# Designing a minibinder against a bacterial aspartate/glutamate leucyltransferase

A methionine in a loop, just past the end of a β-strand, is the landmark of this site on bacterial aspartate/glutamate leucyltransferase. The starting design, a 64-residue minibinder, pairs its second strand with that target strand and gathers hydrophobic side chains around the methionine. Nothing here is measured: all structures and outcomes are computational predictions.

Target sequence: MTVDQKKPDLYLSMPHACSYLPGRMSTILFVDPQSPIDGALYSNFVRHGFRRSGDLVYRPYCRDCNACVPVRVPVKDFQPNRGQRRIWQRNQDVIVTARPPVYDPEHFALYRRYQAARHQGSSMDDPDPERYLNFFFSRQVETVFYELRLAPDGGDGRLLGVAVVDVLRDGLSAMYTFFEPDEPARGLGVFTILWQIIEAQRLGLSWLYLGYWIEECPKMAYKINYQPLEALANGKWSRIAPFKESLKEVP

Starting binder: MTLVERVLQEVVDYYEENRPDIEYDEDDPKELIEEIYDFQGTLEYMVMPGGYVAIKVPREFLNR

Predicted complex (target, then binder):
């Protein structure tokens, strides 16, 4: 018997300052946090540009701004560029292991180092894992923690990264990745995206969802580098290309 | 003041400073919200996780 699932109510935040682009006002469209959300329903929300923070499902919904662009990789058509192939080869000593979404103090310790390096002089190095637990873990969404470790030399290998990935009906969704800040030459951020593209292919899935691409925000602009890439605009997914060719035509 | 009241006042203050062209009854801030969101209806407020004040909107917003 198929249960006819009631569609959740939607809530729109009051305007507030945008955390990505200074001087802009932001609003957020929330799915009712009291409504149960199964994997099929969550997969549908991701197709409509939603993401999650814990069990809270949301998307940007800004009146006068379209900068937050949902993007996904058609994994069967993906073609790595030269730099991506070099990073892939550089990390062949890394073993990736799927773990259930369970708190691990080693993961949290890496997360703290990652956050501290990103927020130079930051007070965000909180030894209490409460915010970490509330952000990463969901009771409703099927999630996998992919551990990246160096191959062991007589014990457990050194932890290099954790990719938190939601499993959807049609793809994988890269929820968040954190990695060793003292290994910048490895390109672990790129490596984990490439690995997830390959894993989605192995699972017979169609997409890797990469959240939002924000061209004007440096930390969010890199996603255009994975090609081909689709972007959601006006309710429709379509291919987009990087802007590099127009810059080269300055004679 | 409640959290909802404080957030509504912050929205009013922002729009009065930055968008004085938007006209509404100063004694009824609901009119400002209706103009900003292009939305008519009863305002049902909820405080989301993370402290966001939000209003219930029609399902059509999923498609906008």
């Amino acid at each position: 018997m198929t249960v006819d699932q009631k569609k959740p109510d939607l809530y729109l935040s009051m305007p507030h300052a945008c955390s990505y682009l200074p001087g802009r006002m932001s609003t957020i469209l929330f799915v009712d946090p009291q409504s149960p959300i199964d994997g099929a329903l969550y997969s549908n929300f991701v197709r409509h540009g939603f993401r999650r923070s814990g069990d809270l499902v949301y998307r940007p919904y800004c009146r006068d701004c379209n900068a937050c662009v949902p993007v996904r990789v058609p994994v069967k058509d993906f073609q790595p560029n030269r730099g991506q192939r070099r990073i892939w080869q550089r990390n062949q000593d890394v073993i990736v292991t799927a773990r259930p979404p369970v708190y691990d103090p080693e993961h949290f310790a890496l997360y703290r180092r990652y956050q501290a390096a990103r927020h130079q002089g930051s007070s965000m190095d909180d030894p209490d894992p409460e915010r970490y637990l509330n952000f990463f873990f969901s009771r409703q969404v099927e999630t996998v923690f992919y551990e990246l470790r160096l191959a062991p030399d007589g014990g457990d290998g050194r932890l290099l990264g954790v990719a938190v990935v939601d499993v959807l009906r049609d793809g994988l969704s890269a929820m968040y990745t954190f990695f060793e800040p003292d290994e910048p030459a490895r390109g672990l951020g790129v490596f984990t995206i490439l690995w997830q593209i390959i894993e989605a292919q192995r699972l017979g899935l169609s997409w890797l969802y990469l959240g939002y691409w924000i061209e004007e925000c440096p930390k969010m602009a890199y996603k255009i580098n994975y090609q081909p890439l689709e972007a959601l605009a006006n309710g429709k997914w379509s291919r987009i290309a990087p802007f590099k060719e127009s810059l080269k035509e300055v004679p | 003041m409640t959290l909802v009241e404080r957030v509504l006042q912050e929205v009013v203050d922002y729009y009065e400073e930055n968008r004085p062209d938007i006209e509404y009854d100063e004694d009824d801030p609901k009119e400002l919200i209706e103009e900003i969101y292009d939305f008519q209806g009863t305002l049902e407020y909820m405080v989301m996780p993370g402290g966001y004040v939000a209003i219930k909107v029609p399902r059509e917003f999923l498609n906008r």

The methionine is target M14. Each variant makes substitutions in the running best binder, initially the starting design, and is compared with it.

## Variant 1: Y14G, E35I, I55M

Binder Y14, in helix 1, rests on target M25, while E35, in helix 2, grazes target R63. In strand 2, I55 pairs its backbone with target L12 and lies against target M14.

Predicted affinity falls sharply, and no reliable pose emerges. Glycine may destabilize the helix, but the three effects cannot be separated.

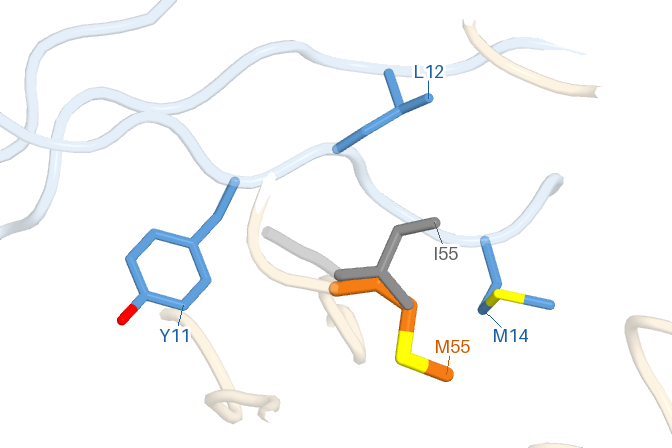
I55M near target Y11, L12 and M14, with the old side chain gray, the new one orange and target residues blue. Throughout, dashed lines are the polar contacts of just the one model drawn; the discussion ignores those that don't recur across predictions.

## Variant 2: M48I, I55M

I55M returns alongside a substitution in strand 1, where binder M48 touches a hydrophobic patch formed by target Y11, F30 and P33.

The pair ranks far worse, with an uncertain placement on the target. Both substitutions preserve hydrophobicity, so altered shape may matter in this background, though no contacts are available to confirm it.

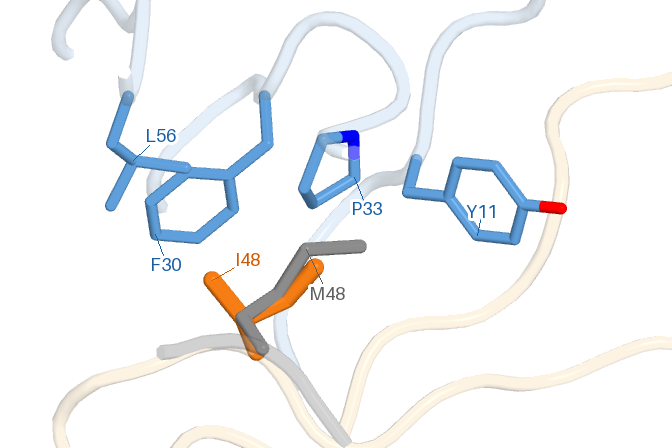
M48I beside target Y11, F30, P33 and L56.

## Variant 3: Y37Q, M48I

Here M48I accompanies a substitution in helix 2. Binder Y37 leans on target L12 and hydrogen-bonds to the backbone of target S13 and M14.

This is a poorer predicted binder. Q37 makes no lasting contact, I48 trades target Y11 for L56, and helix 1 loses contacts with target M14, P15 and M25. Glutamine probably lacks the reach and nonpolar surface to replace the tyrosine.

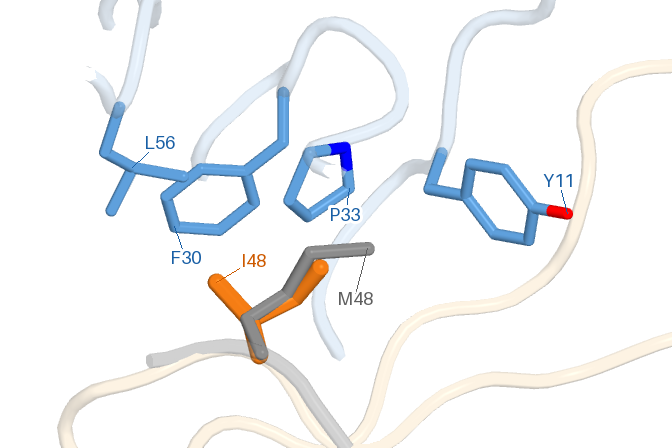
M48I among target Y11, F30, P33 and L56.

## Variant 4: I33M, I36Q, R59K

In helix 2, binder I33 touches target M14, and the backbone of I36 hydrogen-bonds to target R63. R59, in helix 3, lies along target K7 and bonds to the backbone of K7 and P8.

The variant is far inferior by the score and has no dependable pose. Lysine may fail to reproduce arginine's hydrogen bonds, or losing the isoleucines may disturb packing.

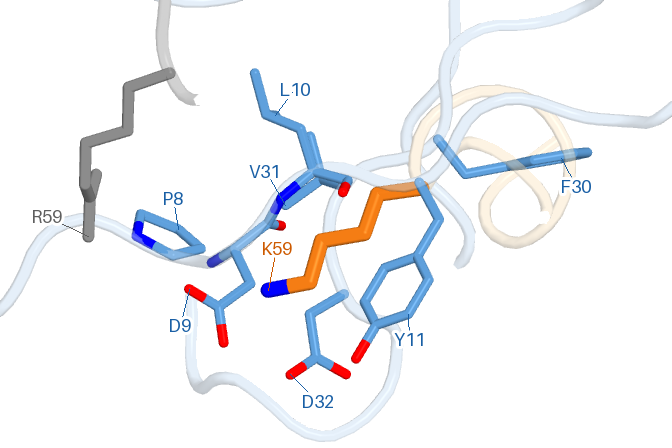
R59K laid onto the earlier design's pose, near target P8, D9 and L10.

## Variant 5: A54I, R59E

Binder A54, in strand 2, sits against target Y11 and L12, while binder R59 holds the backbone of target K7 and P8.

Together these substitutions are expected to reduce affinity greatly, and the complex is left unresolved. Isoleucine could crowd the paired strands, and glutamate cannot donate hydrogen bonds as arginine does.

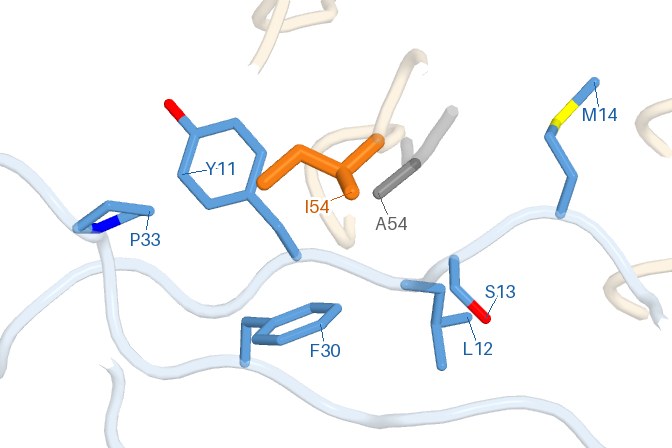
A54I with target Y11, L12, S13, F30 and P33.

## Variant 6: K56Y, V57S

Binder K56, in strand 2, forms a salt bridge with target D9 and touches target Y11. V57, in the following loop, pairs its backbone with target L10 and nestles against target L10 and L12.

Predicted affinity falls steeply, with no credible pose. Tyrosine removes the charge and serine removes nonpolar surface, so either could be responsible.

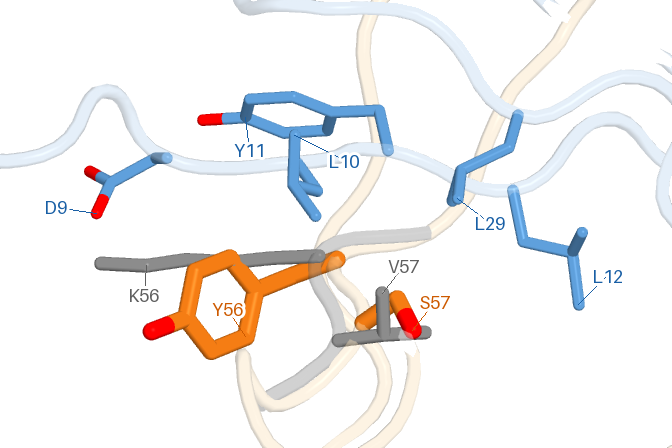
K56Y and V57S opposite target D9, L10, Y11 and L12.

## Variant 7: Y14M, L62V

Binder Y14 meets target M25, and binder L62, in helix 3, contacts target L10 and F50.

The result is a much poorer predicted binder whose position is uncertain. Both replacements are hydrophobic but less bulky, and the contacts do not show which matters.

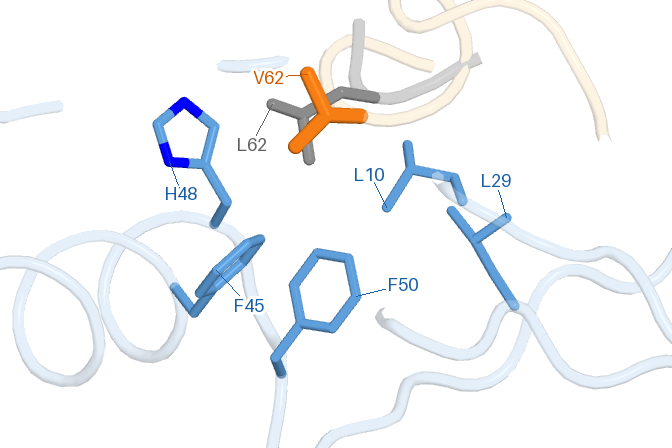
L62V near target L10, L29 and F50.

## Variant 8: R59D, F61I, R64S

Near the binder's C-terminus, R59 engages target K7 and P8. Binder F61 touches target L12 and Y61, bonding to the latter through its backbone, and binder R64 also rests on target Y61.

This combination ranks worse. The pose shifts, I61 and S64 make no stable contacts, and helix 1 loses target P15 and M25. Binder D59 lies near target D9, so charge repulsion plausibly adds to the lost packing.

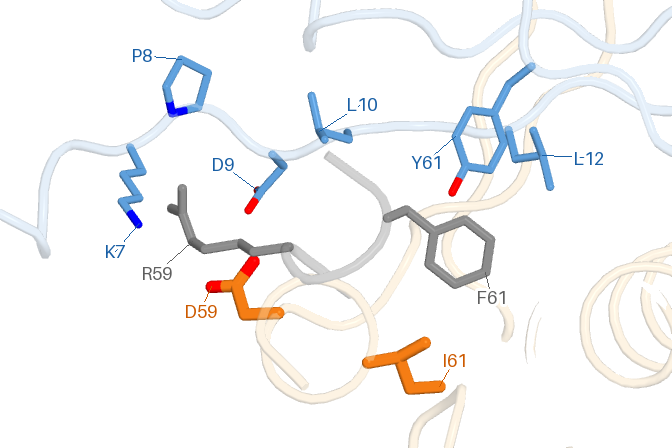
R59D and F61I with target K7, P8, D9, L12 and Y61.

## Variant 9: Y37W, P49W, R59P

Binder Y37 bonds to the target backbone at S13 and M14, and binder R59 does so at K7 and P8. P49, in the loop between the binder's strands, touches target P33 and L56.

A large fall in predicted affinity follows, and no pose can be trusted. The tryptophans may be too bulky, and proline may distort helix 3.

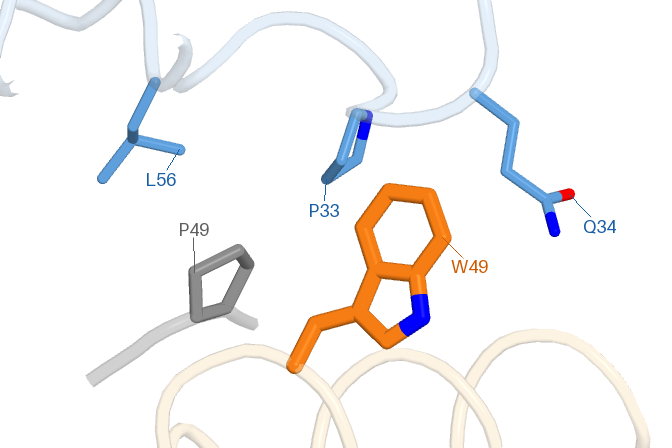
P49W beside target P33, Q34 and L56.

## Variant 10: D28E, M48I, I55M

Binder D28, in helix 2, has no persistent target contact. Binder M48 covers target Y11, F30 and P33, while binder I55 engages target L12 and M14.

Predicted affinity rises sharply, and all three substitutions pass into the new running best. In a shifted pose, E28 reaches target P15 and M25, I48 covers target F30, P33 and L56, and M55 keeps the old contacts. Binder E23 gains a backbone hydrogen bond with target A17, and binder P29 meets target M14 and P15, while helix 1 gives up contacts in that region.

Only D28E distinguishes this from variant 2, so it makes the difference in this background, although it is not tested alone. The longer side chain may help seat helix 2 and the preceding loop against the target.

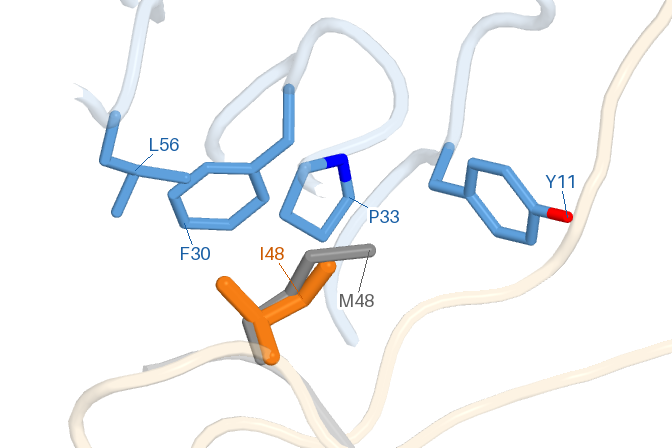
M48I facing target Y11, F30, P33 and L56.

## Variant 11: D25P, L32P

Binder D25 occupies a loop and makes no regular contact. L32, in helix 2, now lies against target L12, M14 and P15.

The double substitution ranks far worse and yields no reliable complex. L32P is the likelier cause, since proline would both interrupt the helix's hydrogen bonding and remove a well-placed leucine.

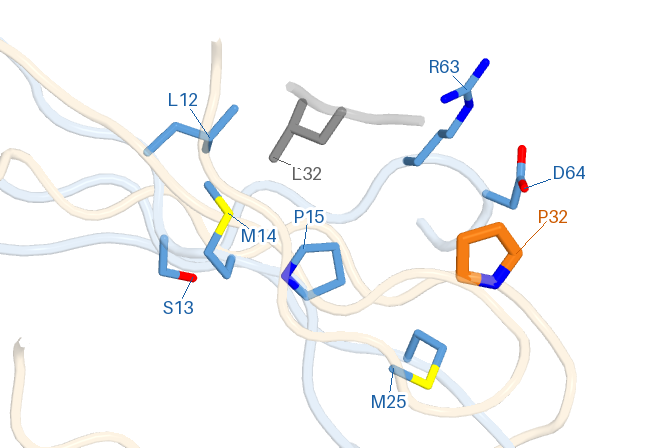
L32P superimposed on the earlier design's pose, near target L12, M14 and P15.

## Variant 12: Y24W, A54L

Binder loop residue Y24 only brushes target P15 and H16, and binder A54 contacts target Y11.

This variant is inferior by the score. W24 skims target P15, while L54 spreads across target Y11, S13, F30 and P33. Despite other gains, binder L32 loses target L12 and M14, and binder P29 loses target P15. The larger side chains may be unseating helix 2, a reminder that new contacts can cost existing ones.

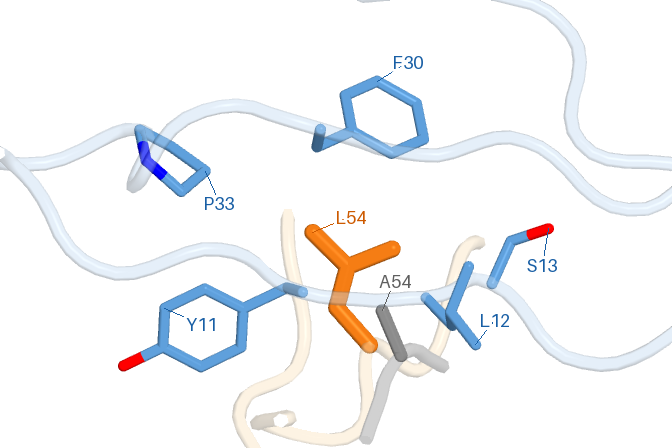
A54L amid target Y11, S13, F30 and P33.

## Variant 13: I33L, V53I

Binder I33 and V53 both press on target M14, and V53, in strand 2, also pairs with its backbone.

These substitutions are expected to reduce affinity substantially. L33 and I53 retain the same contacts, which therefore do not explain the result. The fit around the methionine may be sensitive to side-chain shape.

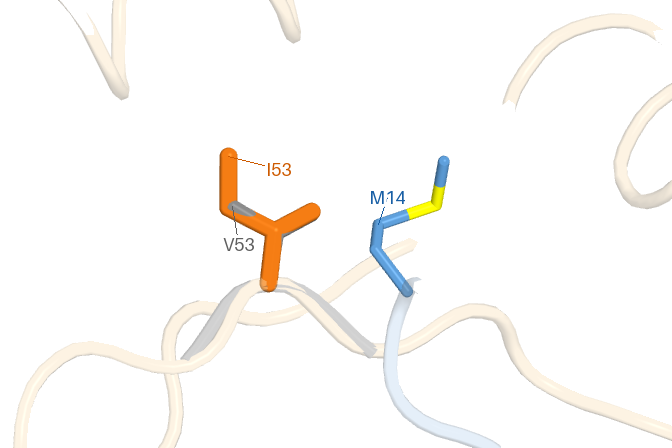
V53I next to target M14.

## Variant 14: E35D, K56F, F61V

Binder E35 now forms a salt bridge with target R63, as binder K56 does with target D9. Binder F61 only grazes target L12.

The variant is a far poorer predicted binder, without a settled pose. Both salt bridges may suffer, because aspartate has less reach and phenylalanine has no charge.

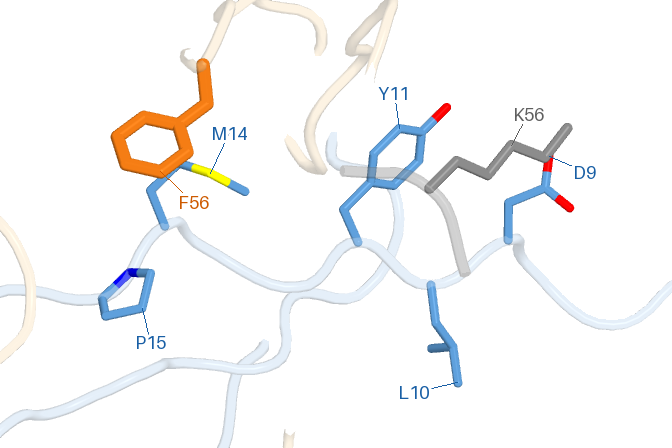
K56F laid onto the earlier design's pose, by target D9, L10 and Y11.

## Variant 15: Y24K, M46F

Binder Y24 lightly touches target P15 and H16, while M46, in strand 1, fits against target Y11 and P33.

Predicted affinity falls a long way, and the placement becomes doubtful. A rigid ring may fit less well than flexible methionine, though Y24K could also contribute.

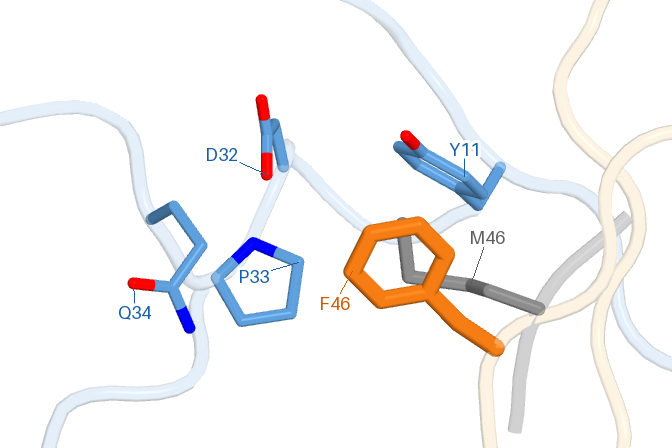
M46F near target Y11, D32, P33 and Q34.

## Variant 16: E28T, V53M, K56M

Binder E28 touches target P15 and M25. In strand 2, V53 pairs with target M14 and K56 bridges to target D9.

By the score this set is greatly inferior, and no convincing pose appears. The lost positive charge, shorter threonine and crowding near target M14 are all possible causes.

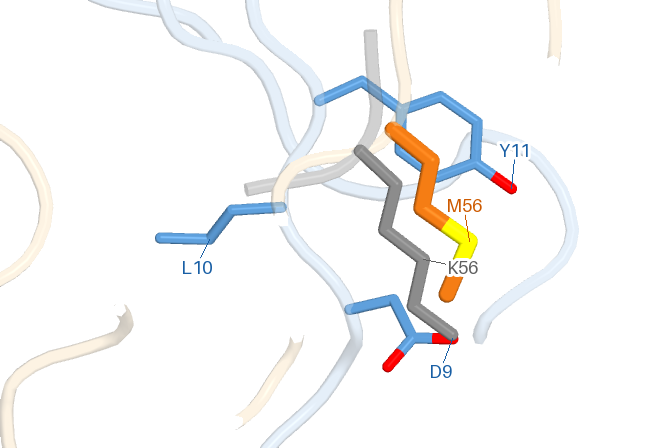
K56M opposite target D9, L10 and Y11.

## Variant 17: P29M, P58K

Binder P29, in helix 2, contacts target M14 and P15. P58, in the loop before helix 3, has no sustained contact.

The pair is expected to enhance affinity, and both substitutions join the running best. M29 touches target M14 but not P15, and K58 makes no lasting contact. Binder E23 gains packing against target A17, as does binder V57 against target L10, while binder E28 loses target P15. Methionine may mould better to the site, or removing a proline may relax the backbone; neither substitution is isolated.

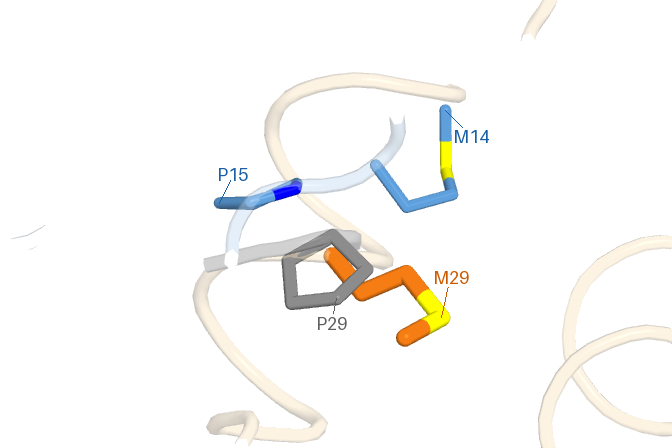
P29M beside target M14 and P15.

## Variant 18: V53I, L62V

Binder V53 both touches and pairs with target M14. Binder L62 now rests on target L29 and Y61, with a backbone hydrogen bond to the tyrosine.

Predicted affinity is essentially unchanged, and the running best stays. I53 keeps its backbone bond but loses its packing, while V62 preserves the leucine's contacts. This tolerance casts suspicion on I33L in variant 13 and Y14M in variant 7, although the backgrounds differ.

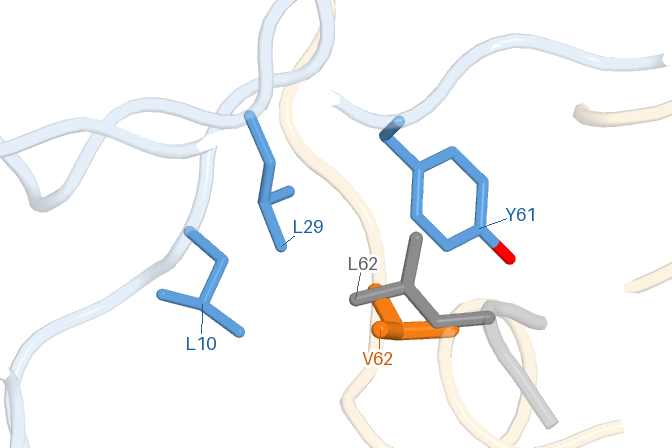
L62V with target L10, L29 and Y61.

## The final design

The best design overall is variant 17, which carries D28E, P29M, M48I, I55M and P58K. It ranks far better than the start, and its interface is predicted with confidence.

Final binder: MTLVERVLQEVVDYYEENRPDIEYDEDEMKELIEEIYDFQGTLEYMVIPGGYVAMKVKREFLNR

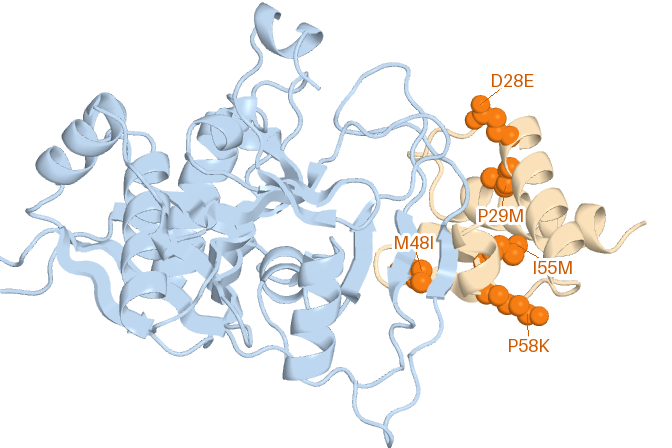
The whole final complex, with the target pale blue, the binder pale orange and side chains that differ from the start as orange spheres.

## What this target wants from a binder

The predictions favor a paired strand, with the backbones of binder V53, M55 and V57 bonded to target M14, L12 and L10. Hydrophobic side chains at binder positions 29, 32, 33, 53 and 55 surround target M14, and binder E23 adds a backbone bond to target A17. Alongside binder I48 and M55, glutamate is strongly preferred to aspartate at position 28, although it is not a steady contact in the final model.

Nonpolar or aromatic residues suit the neighboring surface, where binder M46, I48, P49 and Y52 cover target Y11, I28, F30, P33 and L56. Leucine or valine serves at binder position 62. The favored charges are complementary, with binder K56 facing target D9, and binder E31 and E35 facing target R63. Arginine is worth keeping at binder position 59 for its bond to the backbone of target P8, despite the nearby positive charge of target K7.

The predictions argue against proline at binder position 32, bulk at 54, an aromatic ring at 46, reshaping I33, an uncharged residue at 56 and an acid at 59. Each caution is an inference, because each comes from substitutions made in combination.